# Designing a minibinder against a bacterial ABC transporter subunit

A binder that covers a nonpolar patch bordered by charged residues has to fit the patch closely without burying unpaired charges. That is the problem at this site on the ATP-binding protein of a bacterial nitrate/sulfonate/bicarbonate ABC transporter. All structures and binding outcomes described here are computed, and none is measured.

Target sequence: MSTAVVLDAVSKSFAGTAIFREFSLTVSTGEFVAVVGASGTGKTTLLHLIAGLEHPDAGVVHTAGGAPRLGVVFQQPRLLDWISVRKNVELAVEAAALNTDGVDAILDSVGLGGYADTFPSLLSGGQRQRVAVARAFAVQPELMLLDEPFSALDEITGRRLRLLLQELWLQRPLSGLLVTHNPLEAALLADRVIVLSGRPAFVTREYVINLPRPRSPEDPALFDASRRIVADLL

Starting binder, 81 residues: MSDELKEILELLDDLDIEVELFFLFSEDNFYLHLQDPNGDEFALIRKGNKLRIIINGEEYVVKVKDSKELIEEYVKKVEKR

In silico complex, binder last:
């Protein structure tokens, strides 16, 4: 009940380039944290450290339970084009050692109820990303990691998918970390926004988003919150 | 990370196979979505001591200890086309 993720004094370098030096970050259980920063500030490295794909050179990375069940959404949906939408989701569910009985219901919840037997190459980019979101929730994650999940989408499609993600999160609140360059989606989705800068990266600013959910991009208070974040990125 | 997952990740790196997406559930249960050197996508799914390899709509099931040769043979064929 206290923390989902702890990075404590973490240092990490690649090819002699320091990405983090004594970097610390905590995500509370049930908290949705957004990390905002320019490309190349170590945002993806942060996710890889949390996921256990990378090890710190120094310091400690701790996740609740040691190996939480991860849900992951990346900028690219990463679907296998030669198997159906249903099968793409089922593969992840099977890897989690879960039964696949709920897959069609989850596809319905992301607006793809009629597309379960469709192949991904026939889907729009927005529909493909909806499959990726469905897949990430279908594994019943304890920790959700999202890396630029909306950045390849046009504005209208991206807006709809951000609202869908909020809706799904409200139905099943999770601990989560969103990496994005978009201050509006950070303010829309997160409880707390952390701004990363520098090489090696460090936290330059932290915002608590004190707005009730569900949130709307049409809300002036949300726009004001995102504007403060934009100012720190420029 | 288990020694076996670490060995698989090292093999993939040695073969220039990029991990594009991952779901990590335990040492013995994971899903890796991969891109081979030609940019074609495939999946590795571990459940217990077995590895499922999903390539071009075909599924291969091998023991984890036997997977290196299969993955290497696949990459070699892809690079020769």
């Amino acid at each position: 009940m206290s923390t989902a993720v702890v990075l404590d004094a973490v240092s990490k370098s690649f090819a002699g380039t320091a990405i983090f030096r004594e970097f610390s970050l905590t995500v509370s259980t049930g908290e949705f944290v957004a990390v905002v920063g320019a490309s190349g500030t170590g945002k993806t490295t942060l996710l890889h450290l949390i996921a256990g794909l990378e090890h710190p050179d120094a310091g400690v990375v701790h996740t609740a339970g040691g190996a939480p069940r991860l849900g992951v959404v990346f900028q690219q949906p990463r679907l296998l084009d030669w198997i159906s939408v249903r099968k793409n989701v089922e593969l992840a569910v099977e890897a989690a050692a879960l039964n696949t009985d709920g897959v069609d219901a989850i596809l319905d919840s992301v607006g793809l109820g009629g597309y379960a037997d469709t192949f991904p190459s026939l889907l729009s980019g927005g529909q493909r990303q909806r499959v990726a979101v469905a897949r990430a929730f279908a594994v019943q994650p304890e920790l959700m990691l999202l890396d630029e999940p909306f950045s390849a989408l046009d504005e209208i499609t991206g807006r709809r998918l951000r609202l869908l993600l909020q809706e799904l999160w409200l139905q099943r609140p999770l601990s989560g970390l969103l990496v994005t360059h978009n201050p509006l989606e950070a303010a829309l989705l997160a409880d707390r926004v952390i701004v990363l800068s520098g090489r090696p990266a460090f936290v330059t600013r932290e915002y608590v988003i004190n707005l009730p959910r569900p949130r709307s991009p049409e809300d002036p208070a949300l726009f004001d919150a995102s504007r403060r974040i934009v100012a720190d990125l420029l | 990370m288990s020694d076996e997952l670490k060995e698989i990740l090292e093999l993939l790196d040695d073969l220039d196979i990029e991990v594009e997406l991952f779901f990590l559930f335990s040492e013995d249960n994971f899903y890796l979505h991969l891109q081979d050197p030609n940019g074609d996508e495939f999946a590795l799914i571990r459940k217990g001591n077995k590895l499922r390899i999903i390539i071009n709509g075909e599924e291969y099931v091998v023991k984890v200890k036997d997977s290196k040769e299969l993955i290497e043979e696949y990459v070699k064929k892809v690079e020769k086309r």

The binder's first strand lies along target L70, V72 and F74, while its other strands reach the loop around target R78 and the helix bearing target L91 and A95. Each trial mutates the running best, initially the starting design, and is ranked against it by predicted binding.

## Trial 1

Changing F to W at position 25 and K to L at position 47 ranks lower. Binder W25, on the first strand, meets the same target residues as phenylalanine: R69, A95, A96 and V139. On the third strand, binder L47 trades a marginal contact with target E94 for one with A95. Binder N29 gains a hydrogen bond, but F23 loses target A136, so the larger ring may disturb its neighbors.

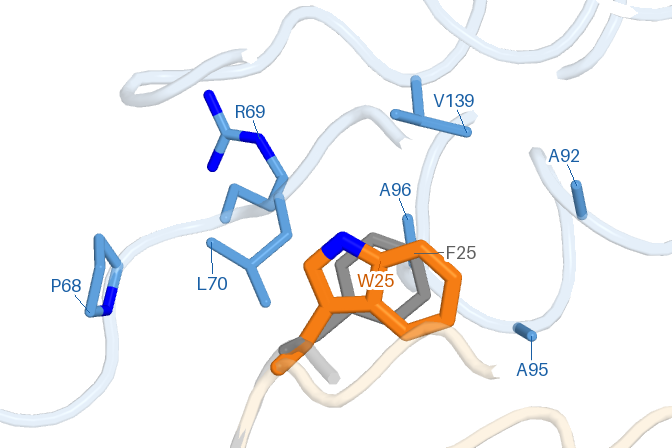
F to W at position 25 near target R69, A95 and V139, with the old side chain gray, the new one orange and target residues blue. Throughout, dashed lines are the polar contacts of just the one model drawn; the description keeps to bonds found in a majority of the models.

## Trial 2

L to Y at position 24, with N to D at position 56, also ranks lower. Binder Y24 makes a backbone hydrogen bond to target L70 and reaches A67, but abandons A51 and L53. In a binder loop, D56 loses asparagine's faint contact with target W82. Either mutation could be responsible.

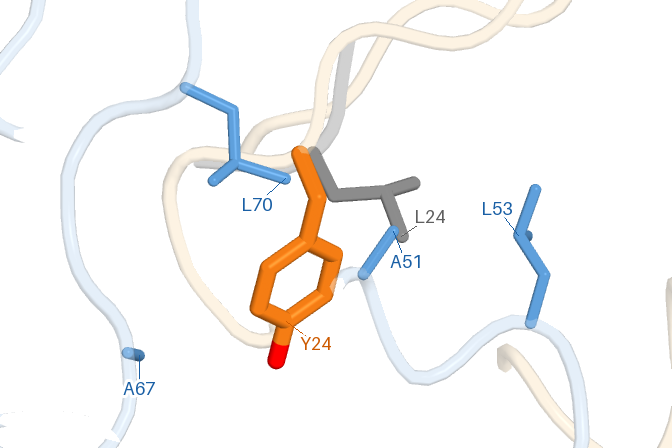
L to Y at position 24, with target A51, L53, A67 and L70.

## Trial 3

The combination of F to W at position 25 and N to I at position 56 ranks lower. Binder I56 rests against target W82 and W25 keeps its partners, while L21 loses target F74. Tryptophan is common to this trial and trial 1, which casts suspicion on it without isolating it.

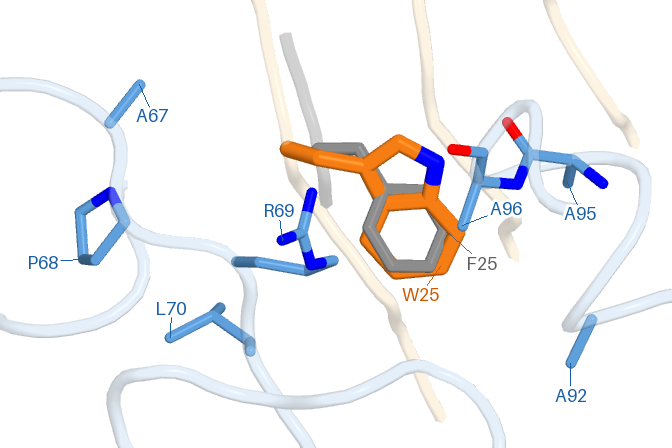
F to W at position 25, with target R69, A92, A95 and A96.

## Trial 4

With E to K at position 20, F to L at position 25 and F to Y at position 42, the design ranks lower. Binder K20, on the first strand, hydrogen-bonds to target R78 through its backbone but replaces a salt bridge with like charges. Binder E41 loses its salt bridge to R78 too. Binder L25 keeps its partners and Y42 only grazes the target, leaving electrostatics as a plausible cause.

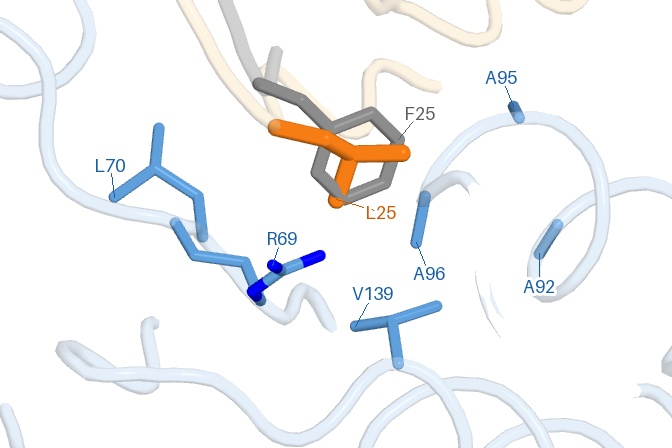
F to L at position 25, with target R69, A95, A96 and V139.

## Trial 5

Mutating L to F at position 21 and F to Y at position 22 ranks lower. Binder F21 exchanges target V72 for R135. Binder Y22 reaches target L70 and hydrogen-bonds to the backbone of L47, but loses H48, and binder M1 leaves target L53. The added bulk may fit this stretch poorly. The starting design remains the running best.

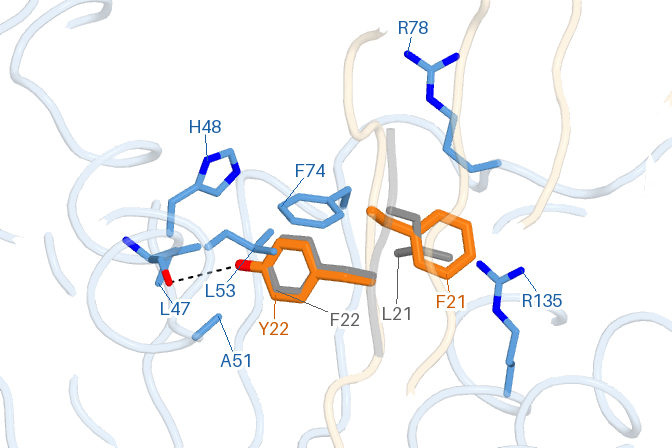
L to F at position 21 and F to Y at position 22, with target L47, H48, F74 and R135.

## Trial 6

L to A at position 24 and N to E at position 56 leave the ranking about level, and are not kept. Binder A24 gives up target A51 and L53 but retains L70, adding a backbone hydrogen bond, while E56 lies against target W82. A large side chain seems dispensable at position 24.

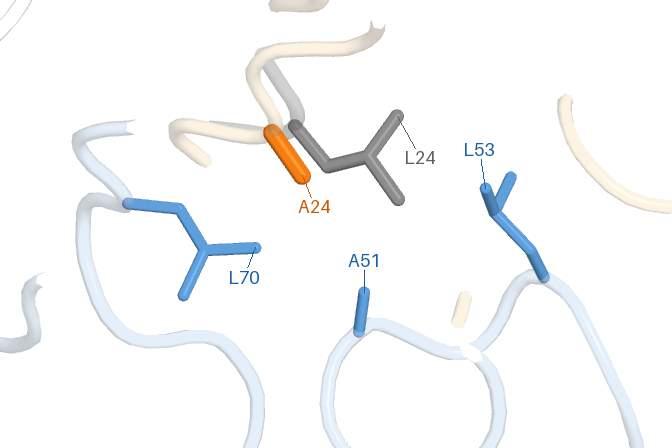
L to A at position 24, with target A51, L53 and L70.

## Trial 7

The variant with E to L at position 20 and I to V at position 54 ranks higher. Binder L20 still contacts target R78, without the salt bridge. Arginine has a hydrocarbon stem that can accommodate a nonpolar neighbor, which may explain why leucine suits this position. On the fourth strand, binder V54 touches target W82 instead of L80, and binder F23 gains target V72. The credit cannot be divided, and both mutations enter the running best.

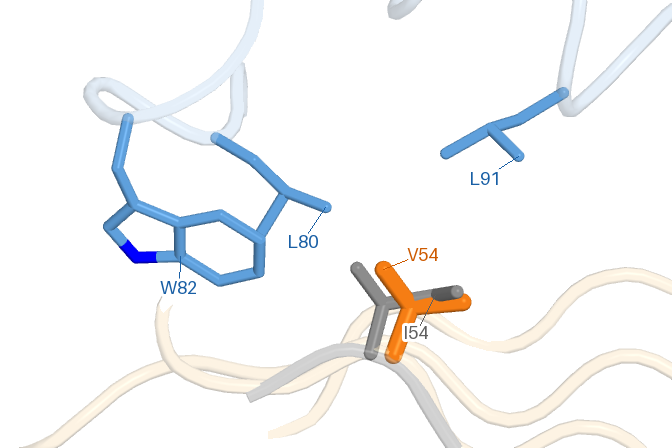
I to V at position 54, with target L80, W82 and L91.

## Trial 8

L to F at position 9, together with L to K at position 21, ranks far lower. No reliable binding arrangement is predicted. Binder L9, in the first helix, had touched target L53, and L21 had touched F74 and R78. Lysine would put a positive charge near target R78 and R135, a likely liability, although the bulkier F9 may contribute.

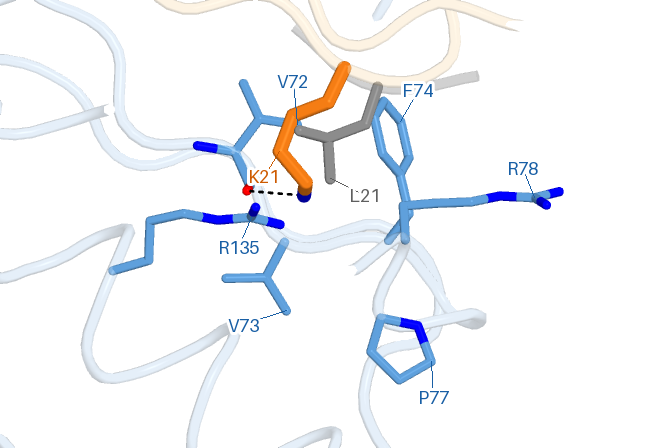
L to K at position 21, with target V72, F74, R78 and R135.

## Trial 9

The ranking hardly moves with L to H at position 21 and L to I at position 24, so neither is kept. Binder H21 retains target F74 and R78 and hydrogen-bonds to R135 and the backbone of V72. Binder I24 touches target L53 but loses A51 and L70, including the backbone bond. Position 21 apparently tolerates a polar side chain that finds partners.

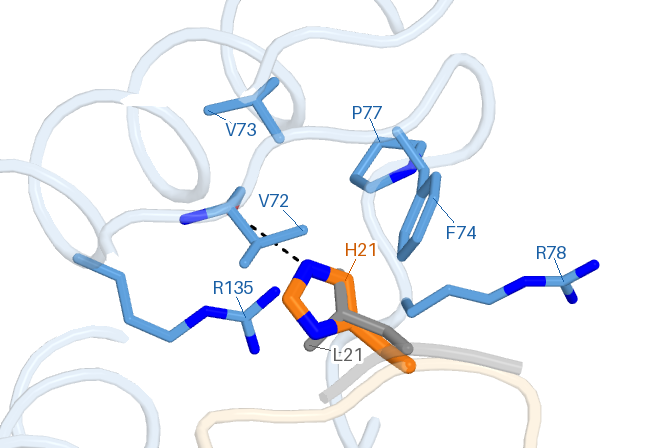
L to H at position 21, with target V72, F74, R78 and R135.

## Trial 10

Introducing F to D at position 23, H to D at position 33 and G to Y at position 57 ranks far lower. The complex cannot be modelled with confidence. Binder F23 had covered target G71, V72, R135, A136 and V139. Binder H33, on the second strand, had lain along target R78, L79 and L80, while loop residue G57 only skimmed W82. Short, charged aspartates are probably costly to bury on these largely nonpolar surfaces.

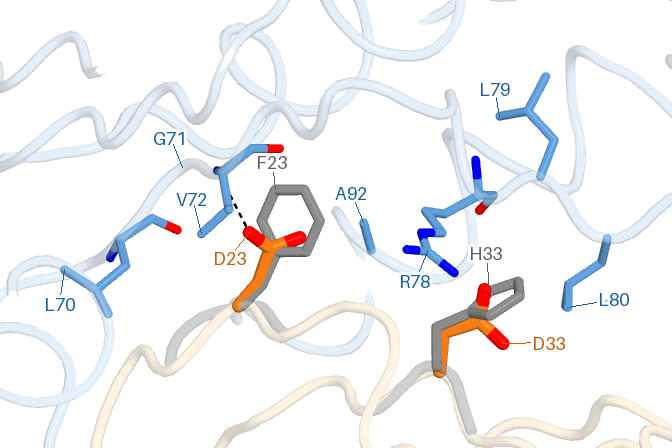
F to D at position 23 and H to D at position 33, with target V72, R78, L79 and L80.

## Trial 11

F to I at position 30 plus H to A at position 33 ranks far lower. Again no dependable arrangement emerges. Binder F30, on the second strand, was only marginally in contact with target A95. Removing the ring that covers target R78 to L80 seems the likelier cause, though an effect of I30 on the fold is possible.

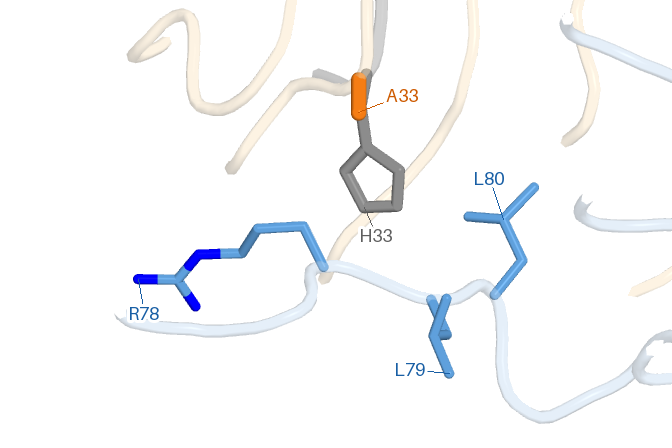
H to A at position 33, with target R78, L79 and L80.

## Trial 12

Together, F to M at position 23, H to F at position 33 and I to T at position 55 rank higher. Binder F33 loses histidine's hydrogen bond to the target R78 backbone but still covers R78, L79 and L80, suggesting that a ring matters more than that bond. Flexible binder M23 keeps only target V72 and R135. The backbone of binder T55, on the fourth strand, hydrogen-bonds to target W82, and binder N56 settles against the same tryptophan. No mutation is isolated, and all three join the running best.

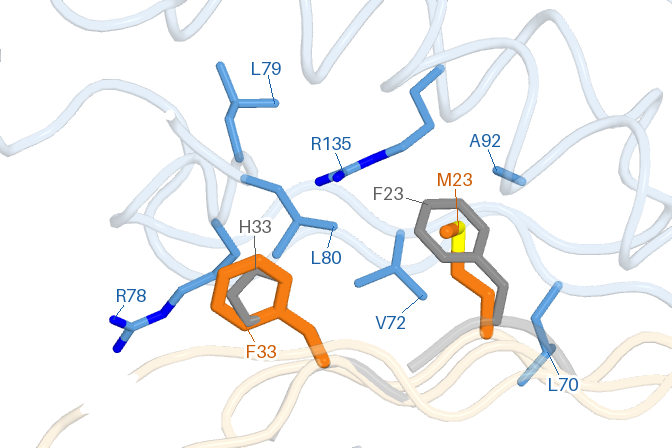
F to M at position 23 and H to F at position 33, with target V72, R78, L79, L80 and R135.

## Trial 13

Substituting F to P at position 22 and E to D at position 41 ranks far lower. Binder F22 had nestled among target H48, A51, L53 and F74, whereas proline merely brushes H55. The binder shifts, with L20 leaving target R78 and L21 leaving F74. Binder D41, on the third strand, touches target R78 but approaches the like-charged D81. Proline probably both vacates the pocket and distorts the strand.

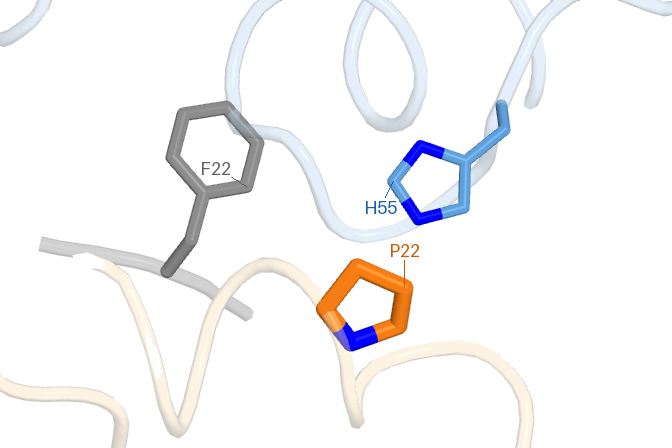
F to P at position 22 near target H55, with the old binder laid onto the new pose.

## Trial 14

The pairing of F to M at position 22 with I to L at position 45 ranks far lower. No trustworthy pose is found. Methionine may fill the binder F22 pocket less well than a flat ring does. However, binder I45, on the third strand, had contacted target L91 and A95, and leucine's different branching could also matter.

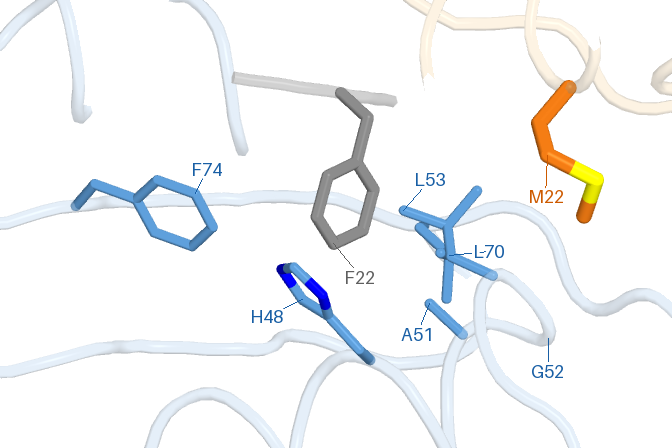
F to M at position 22, laid onto the earlier design's pose, with target H48, A51, L53 and F74.

## Trial 15

F to A at position 30, F to S at position 42 and N to E at position 56 rank about even with the running best, which stands. Binder positions 30 and 42 barely reach the target with either side chain, and E56 stays against target W82. Binder F22 loses target H48 and F74 while L9 and M23 gain contacts, which may compensate.

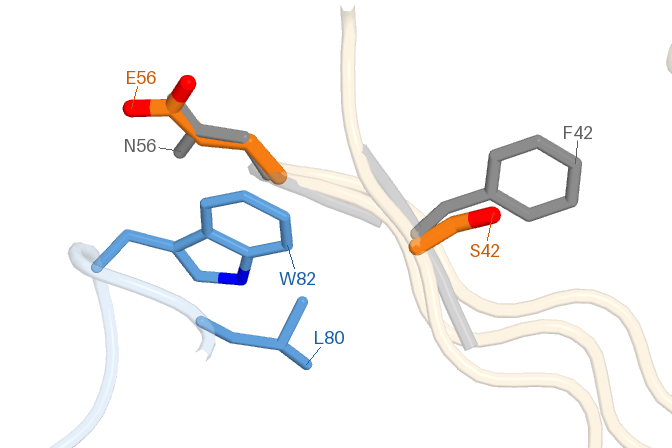
N to E at position 56 and F to S at position 42, with target L80 and W82.

## Trial 16

E to D at position 41 and N to E at position 56 make little difference to the ranking, and are not kept. Binder D41 stays at the fringe of the target loop, and E56 maintains contact with target W82. This tolerance of D41 points to proline as the main cause in trial 13.

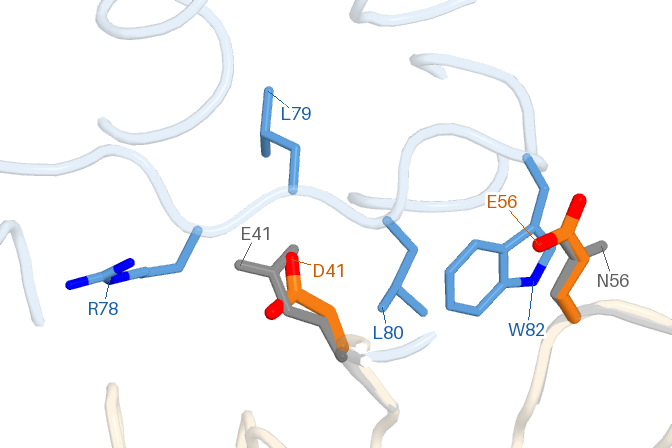
E to D at position 41 and N to E at position 56, with target R78, L79, L80 and W82.

## Trial 17

With E to D at position 27 and N to E at position 56, the ranking is essentially unchanged, as is the running best. Binder position 27 lies in a loop and makes no lasting target contact with either residue. Binder E56 again meets target W82, much as asparagine does.

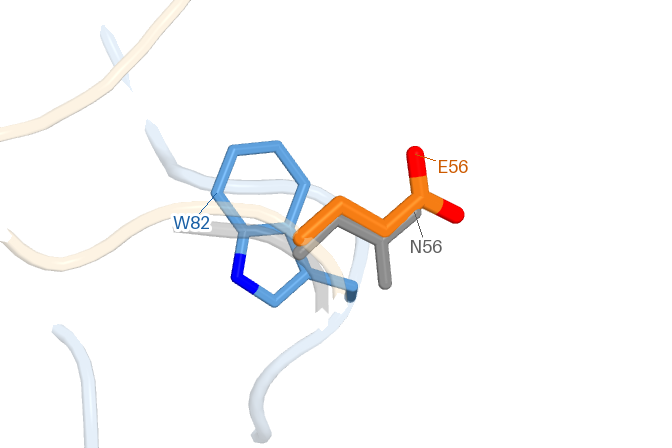
N to E at position 56, with target W82.

## What this target wants

The overall best is the design from trial 12, carrying L20, M23, F33, V54 and T55. It ranks far higher than the start, with a confidently predicted interface.

Final binder: MSDELKEILELLDDLDIEVLLFMLFSEDNFYLFLQDPNGDEFALIRKGNKLRIVTNGEEYVVKVKDSKELIEEYVKKVEKR

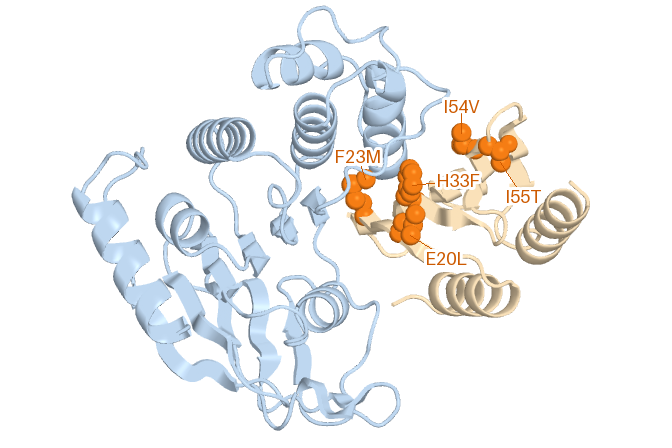
The final complex, with the target pale blue, the binder pale orange and side chains that differ from the start as orange spheres.

The predictions favor a largely nonpolar first strand. Binder L20 lies against target R78, leucine or histidine at position 21 meets F74, and M23 meets V72 and R135. Phenylalanine is favored at position 22, among target H48, A51, L53 and F74, and at position 25, beside A95 and V139. Every variant replacing either ring ranks lower, though always alongside other mutations. Position 24 accepts alanine, leucine or isoleucine.

Elsewhere, the predictions favor a ring at binder position 33 over target R78 to L80, I45 against target L91 and A95, and the backbone at position 55 bonded to target W82. Binder positions 27, 30, 41, 42 and 56 tolerate some variation.

The predictions argue against lysine near target R78, aspartate at binder positions 23 and 33, alanine at position 33, and proline at position 22. An added hydrogen bond does not ensure a higher rank, and a well-fitted nonpolar contact appears able to replace a polar one.